Stepwise editing of a nanobody against a ubiquitin Mut7-C domain-containing protein

The target was a ubiquitin Mut7-C domain-containing protein from Pseudomonadota, possibly a single domain of it.

Target sequence: MRITFKLFATLTDYLPADARRSNQLSLEVSPDAPISQIIEPFGLPPKLVHLVLVNGKYVEPDKRMSTTLSEGDVLAIWPPIAGG

Starting nanobody, numbered sequentially along the chain: QVQLVESGGGLVQAGGSLRLSCAASGRTSSLKNVGWFRQAPGKEREIVGAISLSSGVIYYADSVRGRVTISRDYAQNTVYLQMNSLKPEDTAVYYCAAGTQYNLVGFDLPDAYIYWGQGTQVTVSS

This is the structural model for those sequences.
């Protein structure tokens, strides 16, 4: 299935070069893959994975290992912003 | 400790199709990612697409999106690159590459990969 994956702020450095201007890319994922498995290949520093949103809805850390996505979903990740 | 061998390259007319294979042997259980790269004459090596071996997540570069498909065969430790609707600008040496760690820089960069095949030539004539 296909989803849109977005990384914001300093996390955009972990995107392929052609995805950095839009801060998003399209991914093909298994319908059985939880969020933690989907993001694993990007090598995000754990301390920077602060807000994780599916279609704008926050996903708590303890649910990221079990929450799966649907066709056309948007998965977005924001780092901590206040501490810089 | 890991060897990668590409096959399936050749000469094809524009609009044609090719299927490239990347067969891995050795200590393949440590591999995390497989990437397909290409290098045209006078250009830098660029990402075509990548697959996570742990999650099955697949990325395609915008220049080939909609025209290529990456798949794998677990039993044969082989990753495939199916290329359709080939254009003369797709002419390049195609490499498969594999890495053992998630990178802090990103999977579209050659430095993210430790093992490389020798490459297979793809030539698309008009």
């Amino acid at each position: 299935m296909r989803i849109t994956f977005k990384l914001f702020a300093t996390l955009t450095d972990y995107l392929p070069a052609d995805a950095r201007r839009s801060n998003q890319l399209s991914l093909e994922v298994s319908p059985d893959a939880p969020i933690s498995q989907i993001i694993e290949p990007f090598g995000l520093p754990p301390k920077l994975v602060h807000l994780v949103l599916v279609n704008g809805k926050y996903v708590e850390p303890d649910k990221r290992m079990s929450t799966t996505l649907s066709e056309g979903d948007v998965l977005a990740i924001w780092p901590p912003i206040a501490g810089g | 400790q890991v060897q990668l061998v590409e096959s399936g390259g050749g000469l094809v007319q524009a609009g044609g199709s090719l299927r490239l294979s990347c067969a891995a042997s050795g200590r393949t259980s440590s591999l995390k990612n497989v990437g397909w790269f290409r290098q045209a004459p006078g250009k830098e090596r660029e990402i075509v697409g990548a697959i996570s071996l742990s999650s099955g997540v697949i990325y395609y570069a915008d220049s080939v999106r909609g025209r290529v498909t990456i798949s794998r065969d677990y039993a044969q430790n082989t990753v495939y690159l199916q290329m359709n609707s080939l254009k003369p600008e797709d002419t390049a040496v195609y490499y498969c590459a594999a890495g053992t760690q998630y990178n802090l820089v990103g999977f579209d960069l050659p430095d993210a990969y430790i093992y490389w095949g020798q490459g297979t030539q793809v030539t698309v004539s008009s």

All structures and binding outcomes were computed, with no affinity measurements behind them.

In step 1, p.Tyr59Ile in CDR2 was predicted to be harmless but brought no gain, so the starting nanobody remained the working design. Tyrosine had rested against target Pro16 and Leu25 and hydrogen bonded to Asp18, whereas isoleucine met Leu25, Leu27 and Phe42. The added hydrophobic contact may have offset the lost bond.

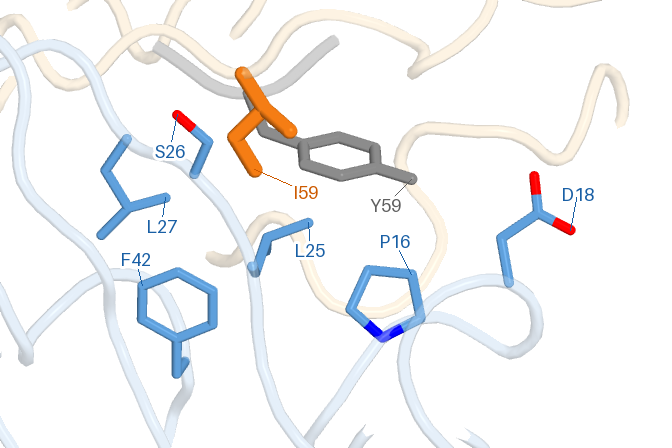
The p.Tyr59Ile edit, with the old side chain gray, the new one orange and target residues, including Asp18, Leu25 and Phe42, blue. Only one of the repeated predictions is pictured each time, with dashes for its possible hydrogen bonds; the text follows the consensus of the predictions, so the two can differ.

Step 2 combined p.Ser52Leu and p.Ile58Val in CDR2 with p.Leu104Asp in CDR3, was predicted to be very harmful and was discarded. The original residues had contacted target Pro41, Glu28 and Tyr14, respectively, but the variant could not be placed reliably. Crowding at the proline or charge against the aromatic ring could have contributed.

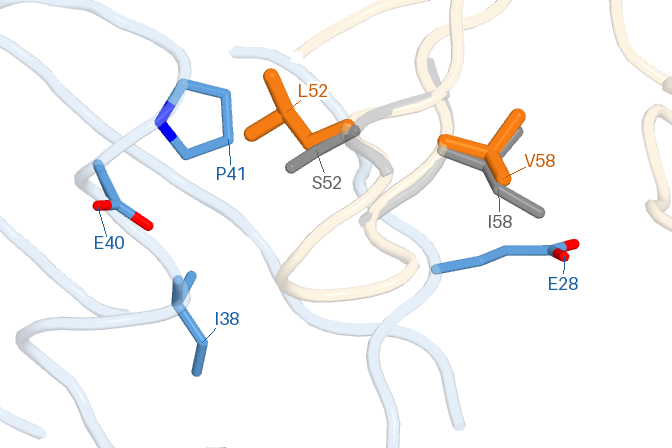
The p.Ile58Val and p.Ser52Leu edits, overlaid on the earlier pose, near target Glu28 and Pro41.

In step 3, p.Val57Leu in CDR2 was expected to hurt greatly and was dropped. Valine had nestled among target Leu27, Val29 and Ile38, and leucine left the binding mode uncertain. Since both are hydrophobic, the likely problem was size or shape in a snug site.

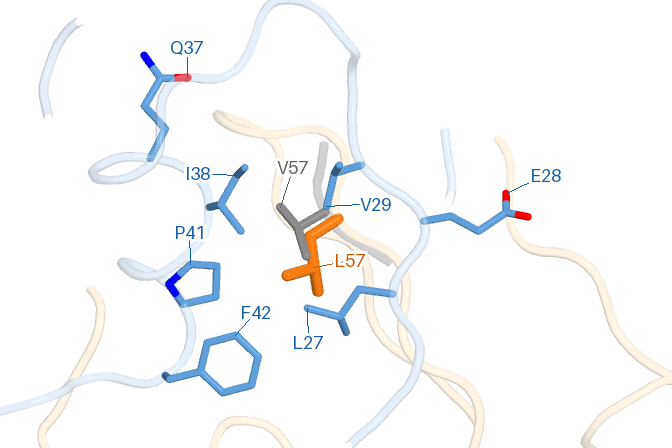
The p.Val57Leu edit among target Leu27, Val29 and Ile38.

With p.Ile58Ser in CDR2 and p.Val105Ile and p.Asp108Glu in CDR3, the modelled interface deteriorated sharply in step 4, and none was kept. Binder Ile58 had paired with the backbone of target Glu28, binder Val105 had grazed the target's Tyr14 region, and binder Asp108 had contacted target Pro16 and Ala17. No dependable complex emerged to show which edit mattered.

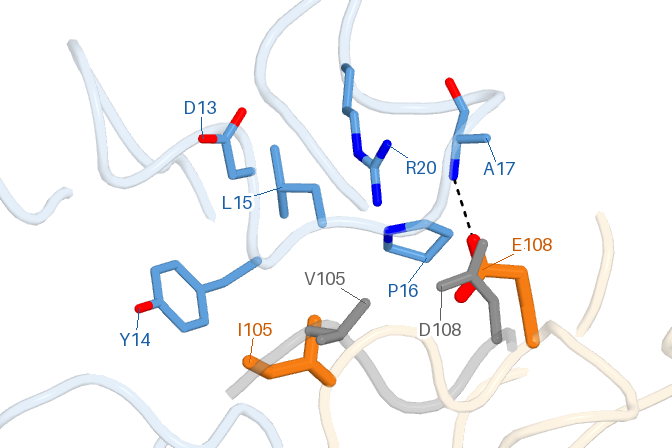
The p.Asp108Glu and p.Val105Ile edits near target Tyr14, Pro16 and Ala17.

The step 5 variant, carrying p.Ser54Arg, p.Ile58Pro, p.Tyr102His and p.Phe107Arg across both loops, was predicted to bind far more weakly and was rejected. Binder Ser54 and Tyr102 had hydrogen bonded to target Glu40, and binder Phe107 had lain against target Pro16 and Phe42. The new arrangement was unresolved. Proline, lacking an amide hydrogen, may have disrupted backbone pairing, and Arg107 may have suited a nonpolar surface poorly.

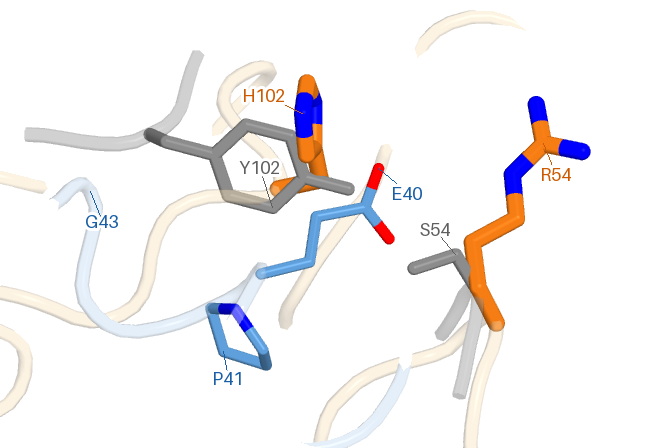
The p.Ser54Arg and p.Tyr102His edits, overlaid on the earlier pose, near target Glu40, Pro41 and Gly43.

In step 6, p.Ser55Ile in CDR2 was predicted to be harmful and was not retained. Serine had sat against Gln37 in a target helix, while the variant had no trustworthy placement. A bulky nonpolar group was perhaps a poor match for this polar neighbour.

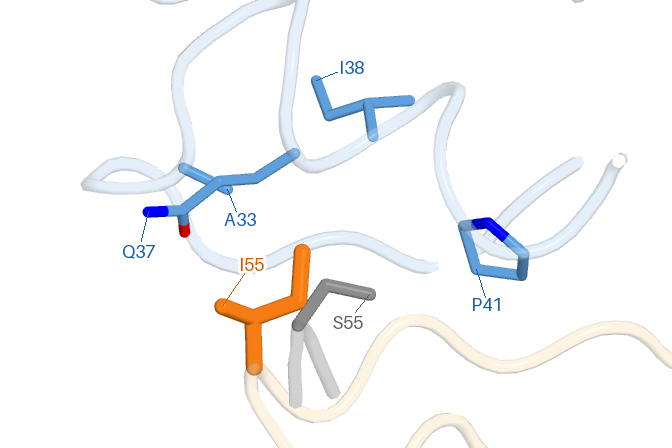
The p.Ser55Ile edit beside target Gln37, Ile38 and Pro41.

In step 7, p.Pro110Asp in CDR3 made the modelled interaction much stronger and entered the working design. Neither residue made a lasting target contact. Elsewhere, binder Tyr102 and Asn103 gained backbone hydrogen bonds to target Gly43 and Pro41, respectively, and binder Val57 reached Pro41, while some contacts with target Pro16 and Phe42 disappeared. Removing the rigid proline may have let CDR3 settle against the end of the target helix.

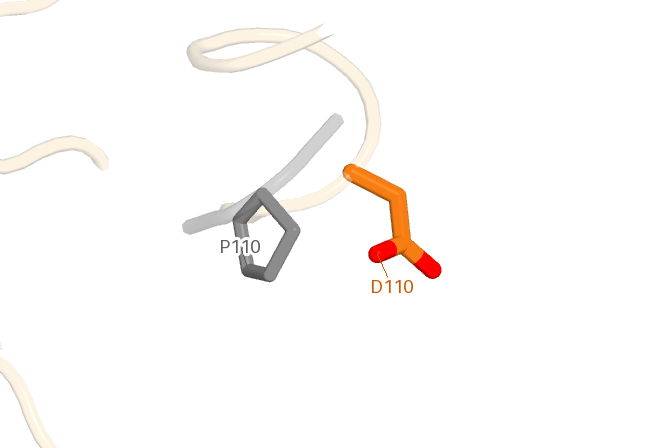
The p.Pro110Asp edit, with no target residue near enough to be drawn.

Step 8 introduced p.Gly56Gln in CDR2 and p.Leu104Met, p.Gly106Leu and p.Asp108Asn in CDR3. The modelled interface improved, and all four were carried forward. Binder Leu106 reached target Tyr14, which glycine had not, and binder Val105 gained target Leu25. Binder Met104 preserved the contacts that leucine by then made with target Pro41 and Phe42, while positions 56 and 108 stayed peripheral. Extra hydrophobic packing was a plausible cause, although no edit was isolated.

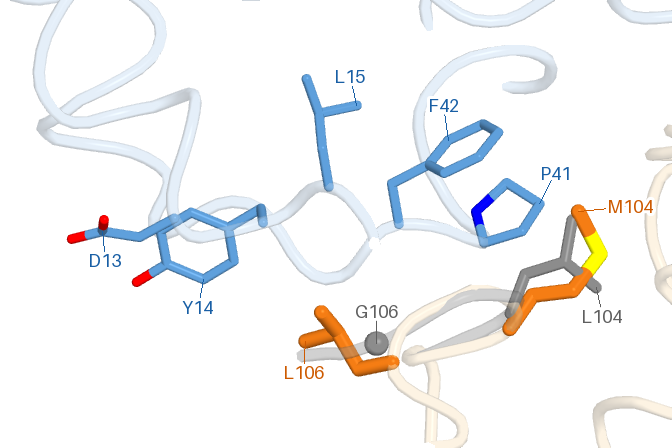
The p.Leu104Met and p.Gly106Leu edits near target Tyr14, Pro41 and Phe42.

In step 9, p.Ser55Thr, p.Val57Tyr, p.Met104Glu and p.Val105Met were together expected to hurt severely and were discarded. Binder positions 57, 104 and 105 had all touched target Phe42 and nearby nonpolar residues. The variant found no convincing pose, possibly because tyrosine overfilled the valine site or glutamate brought charge onto this patch.

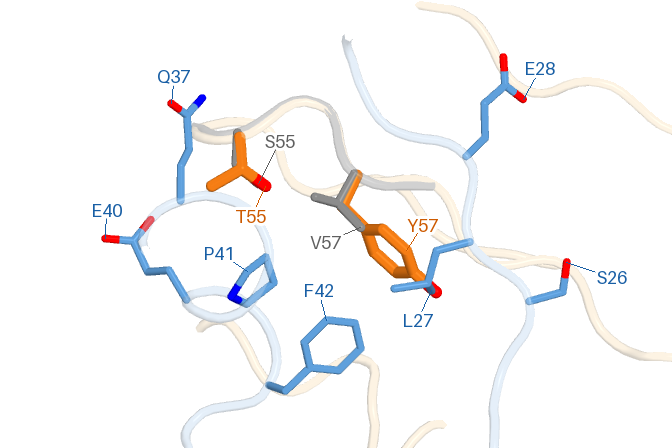
The p.Val57Tyr and p.Ser55Thr edits, overlaid on the earlier pose, near target Leu27, Gln37 and Phe42.

With p.Tyr102Ile in CDR3, the modelled interaction got weaker in step 10, so tyrosine stayed. It had lain along target Glu40 and Pro41 and formed a backbone bond with Gly43, whereas isoleucine only skimmed these residues. Binder Asn103 also lost its backbone bond to target Pro41, suggesting that the branched side chain disturbed the loop.

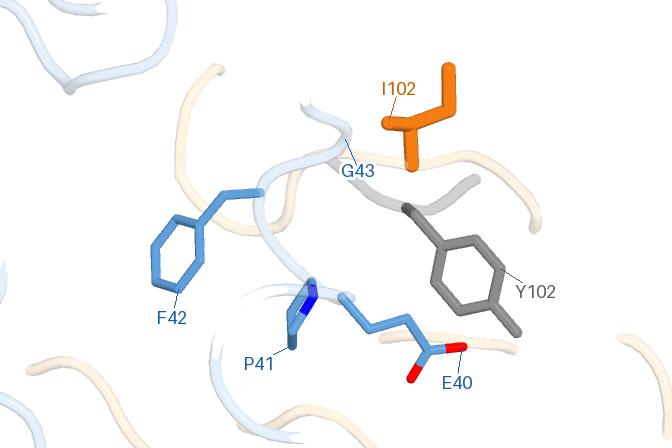
The p.Tyr102Ile edit beside target Glu40, Pro41 and Gly43.

Step 11 joined p.Ser52Tyr and p.Ile58Lys in CDR2 to p.Asn103Tyr and p.Met104Tyr in CDR3, a set predicted to be very harmful and left behind. The edited CDR2 positions kept their contacts, but binder residues 102 to 104 lost their backbone bonds to target Gly43 and Pro41, and position 104 no longer covered target Pro41 and Phe42. The new rings may have displaced CDR3.

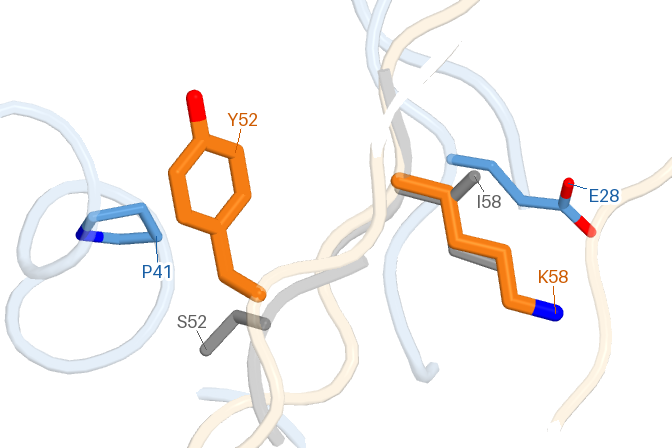
The p.Ile58Lys and p.Ser52Tyr edits with target Glu28 and Pro41.

Step 12 applied p.Tyr59Ile to the updated working design; the variant was predicted to bind far more weakly and was dropped. Position 59 kept target Leu25 and exchanged Leu27 for Phe42. Meanwhile, binder Val57 lost target Phe42, and binder Tyr102 and Asn103 lost contacts with target Pro41. The contrast with step 1 suggested that the edit's effect depended on the accompanying CDR3.

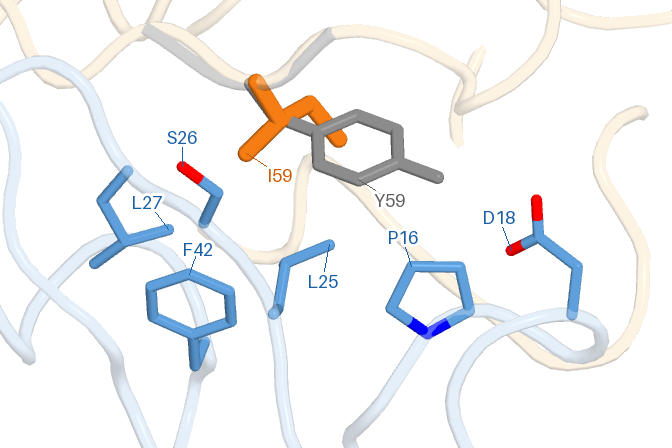
The p.Tyr59Ile edit near target Leu25, Leu27 and Phe42.

In step 13, p.Val57Trp and p.Tyr59Val in CDR2 with p.Leu106Gln in CDR3 made the modelled interface deteriorate greatly, and none was adopted. The replaced residues had covered a surface including target Tyr14, Leu25, Leu27 and Ile38. No reliable complex was obtained, but an oversized residue at position 57 would be consistent with step 3.

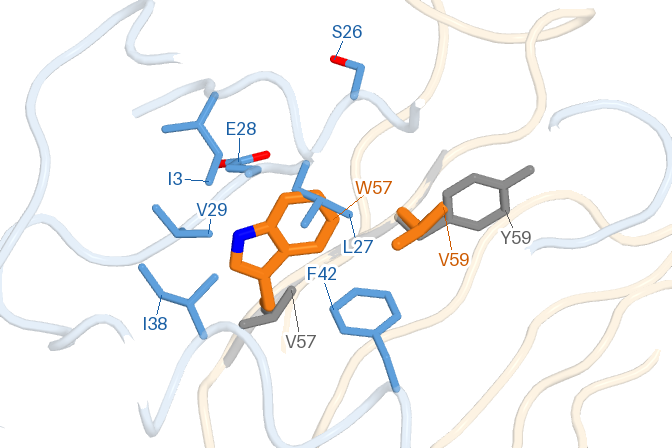
The p.Val57Trp and p.Tyr59Val edits, overlaid on the earlier pose, near target Leu27, Ile38 and Phe42.

In step 14, p.Ile58Glu in CDR2 was expected to hurt substantially and was rejected. Backbone pairing and packing with target Glu28 persisted, but binder Tyr60 lost its hydrogen bond to that residue, and binder Val57 and Val105 lost target Phe42 and Leu25, respectively. Repulsion between the two glutamates was a likely cause.

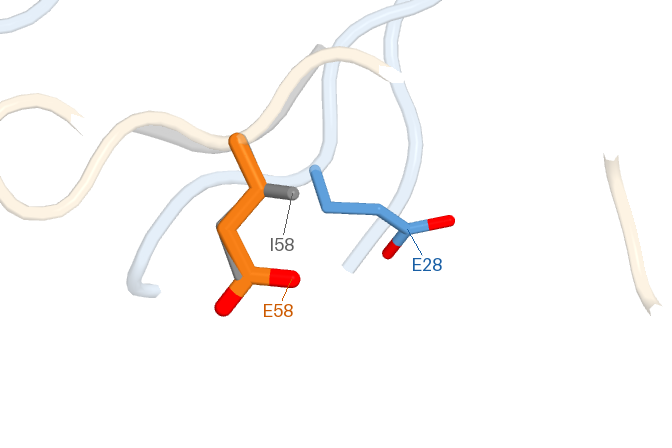
The p.Ile58Glu edit beside target Glu28.

Step 15 combined p.Tyr59Ile in CDR2 with p.Tyr102Asp and p.Leu109Glu in CDR3, was predicted to be helpful and became the working design. Binder Ile59 added target Phe42 while keeping Leu25 and Leu27, and binder Ser55 and Val105 gained target Pro41 and Tyr14, respectively. However, binder Asp102 lost the bond to target Gly43 and lay near the like-charged Glu40, and position 109 still had no stable contact. The contacts therefore explained the gain only partly, and no single edit could be credited.

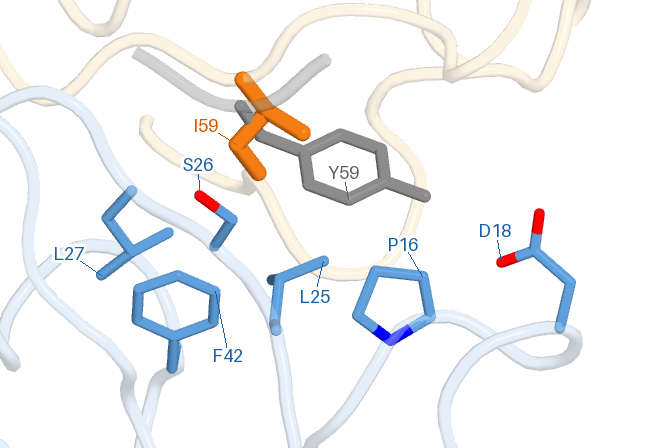
The p.Tyr59Ile edit with target Leu25, Leu27 and Phe42.

In step 16, p.Val105Leu in CDR3 weakened the modelled interaction and was not kept. Valine had bridged target Tyr14 and Phe42, whereas leucine touched Tyr14 and Leu15. The longer side chain apparently fitted less well between the aromatic rings.

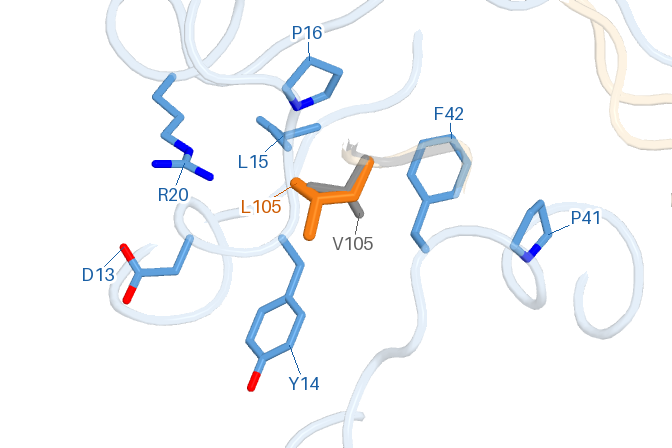
The p.Val105Leu edit near target Tyr14, Leu15 and Phe42.

In step 17, p.Met104Leu in CDR3 was predicted to be harmless but offered no advantage, so methionine remained. Both residues formed a backbone bond with target Pro41 and covered Pro41 and Phe42, which probably explained their equivalence.

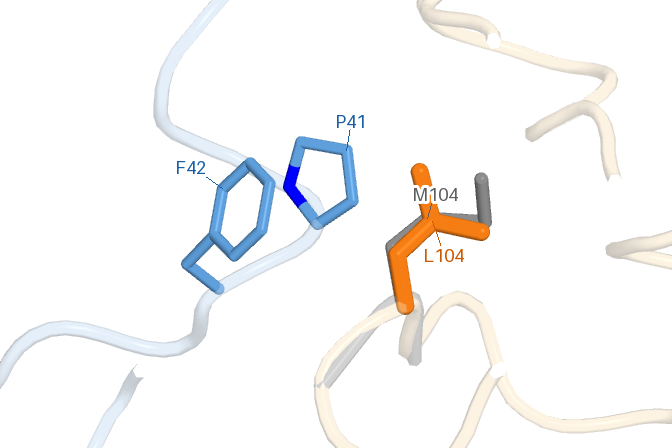
The p.Met104Leu edit beside target Pro41 and Phe42.

The best design overall came from step 15. It had a confidently modelled interface and was predicted to bind far more tightly than the starting nanobody. It carried p.Gly56Gln, p.Tyr59Ile, p.Tyr102Asp, p.Leu104Met, p.Gly106Leu, p.Asp108Asn, p.Leu109Glu and p.Pro110Asp.

Final sequence: QVQLVESGGGLVQAGGSLRLSCAASGRTSSLKNVGWFRQAPGKEREIVGAISLSSQVIIYADSVRGRVTISRDYAQNTVYLQMNSLKPEDTAVYYCAAGTQDNMVLFNEDDAYIYWGQGTQVTVSS

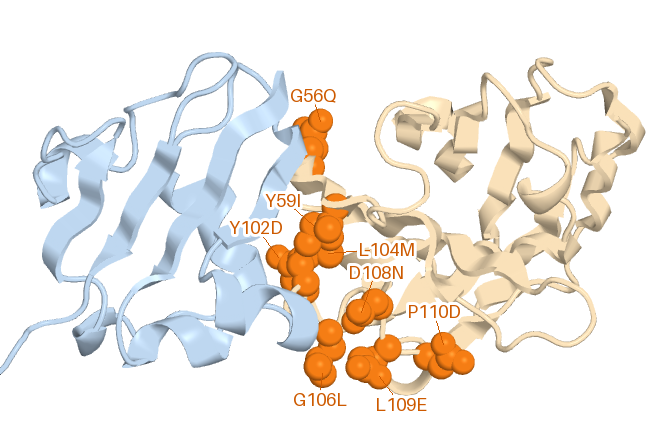
The final complex, with the target pale blue, the binder pale orange and side chains that differ from the start as orange spheres.

Overall, the predictions favored a binder that covered target Leu25, Leu27, Ile38, Pro41 and Phe42 with closely fitting aliphatic side chains: valine at binder positions 57 and 105, methionine or leucine at 104, and isoleucine at 59 only with a compatible CDR3. Backbone bonds from binder Ile58 to target Glu28 and from binder residue 104 to target Pro41 flanked this patch. The favored designs also kept small serines at 52 and 55 and had aspartate in place of proline at 110, outside the contact surface. The predictions argued against enlarging residues 55, 57 or 105, placing negative charge at 58, or using isoleucine at 102. Acidic or aromatic residues at 104 also looked unfavorable, although they were tried only alongside other edits.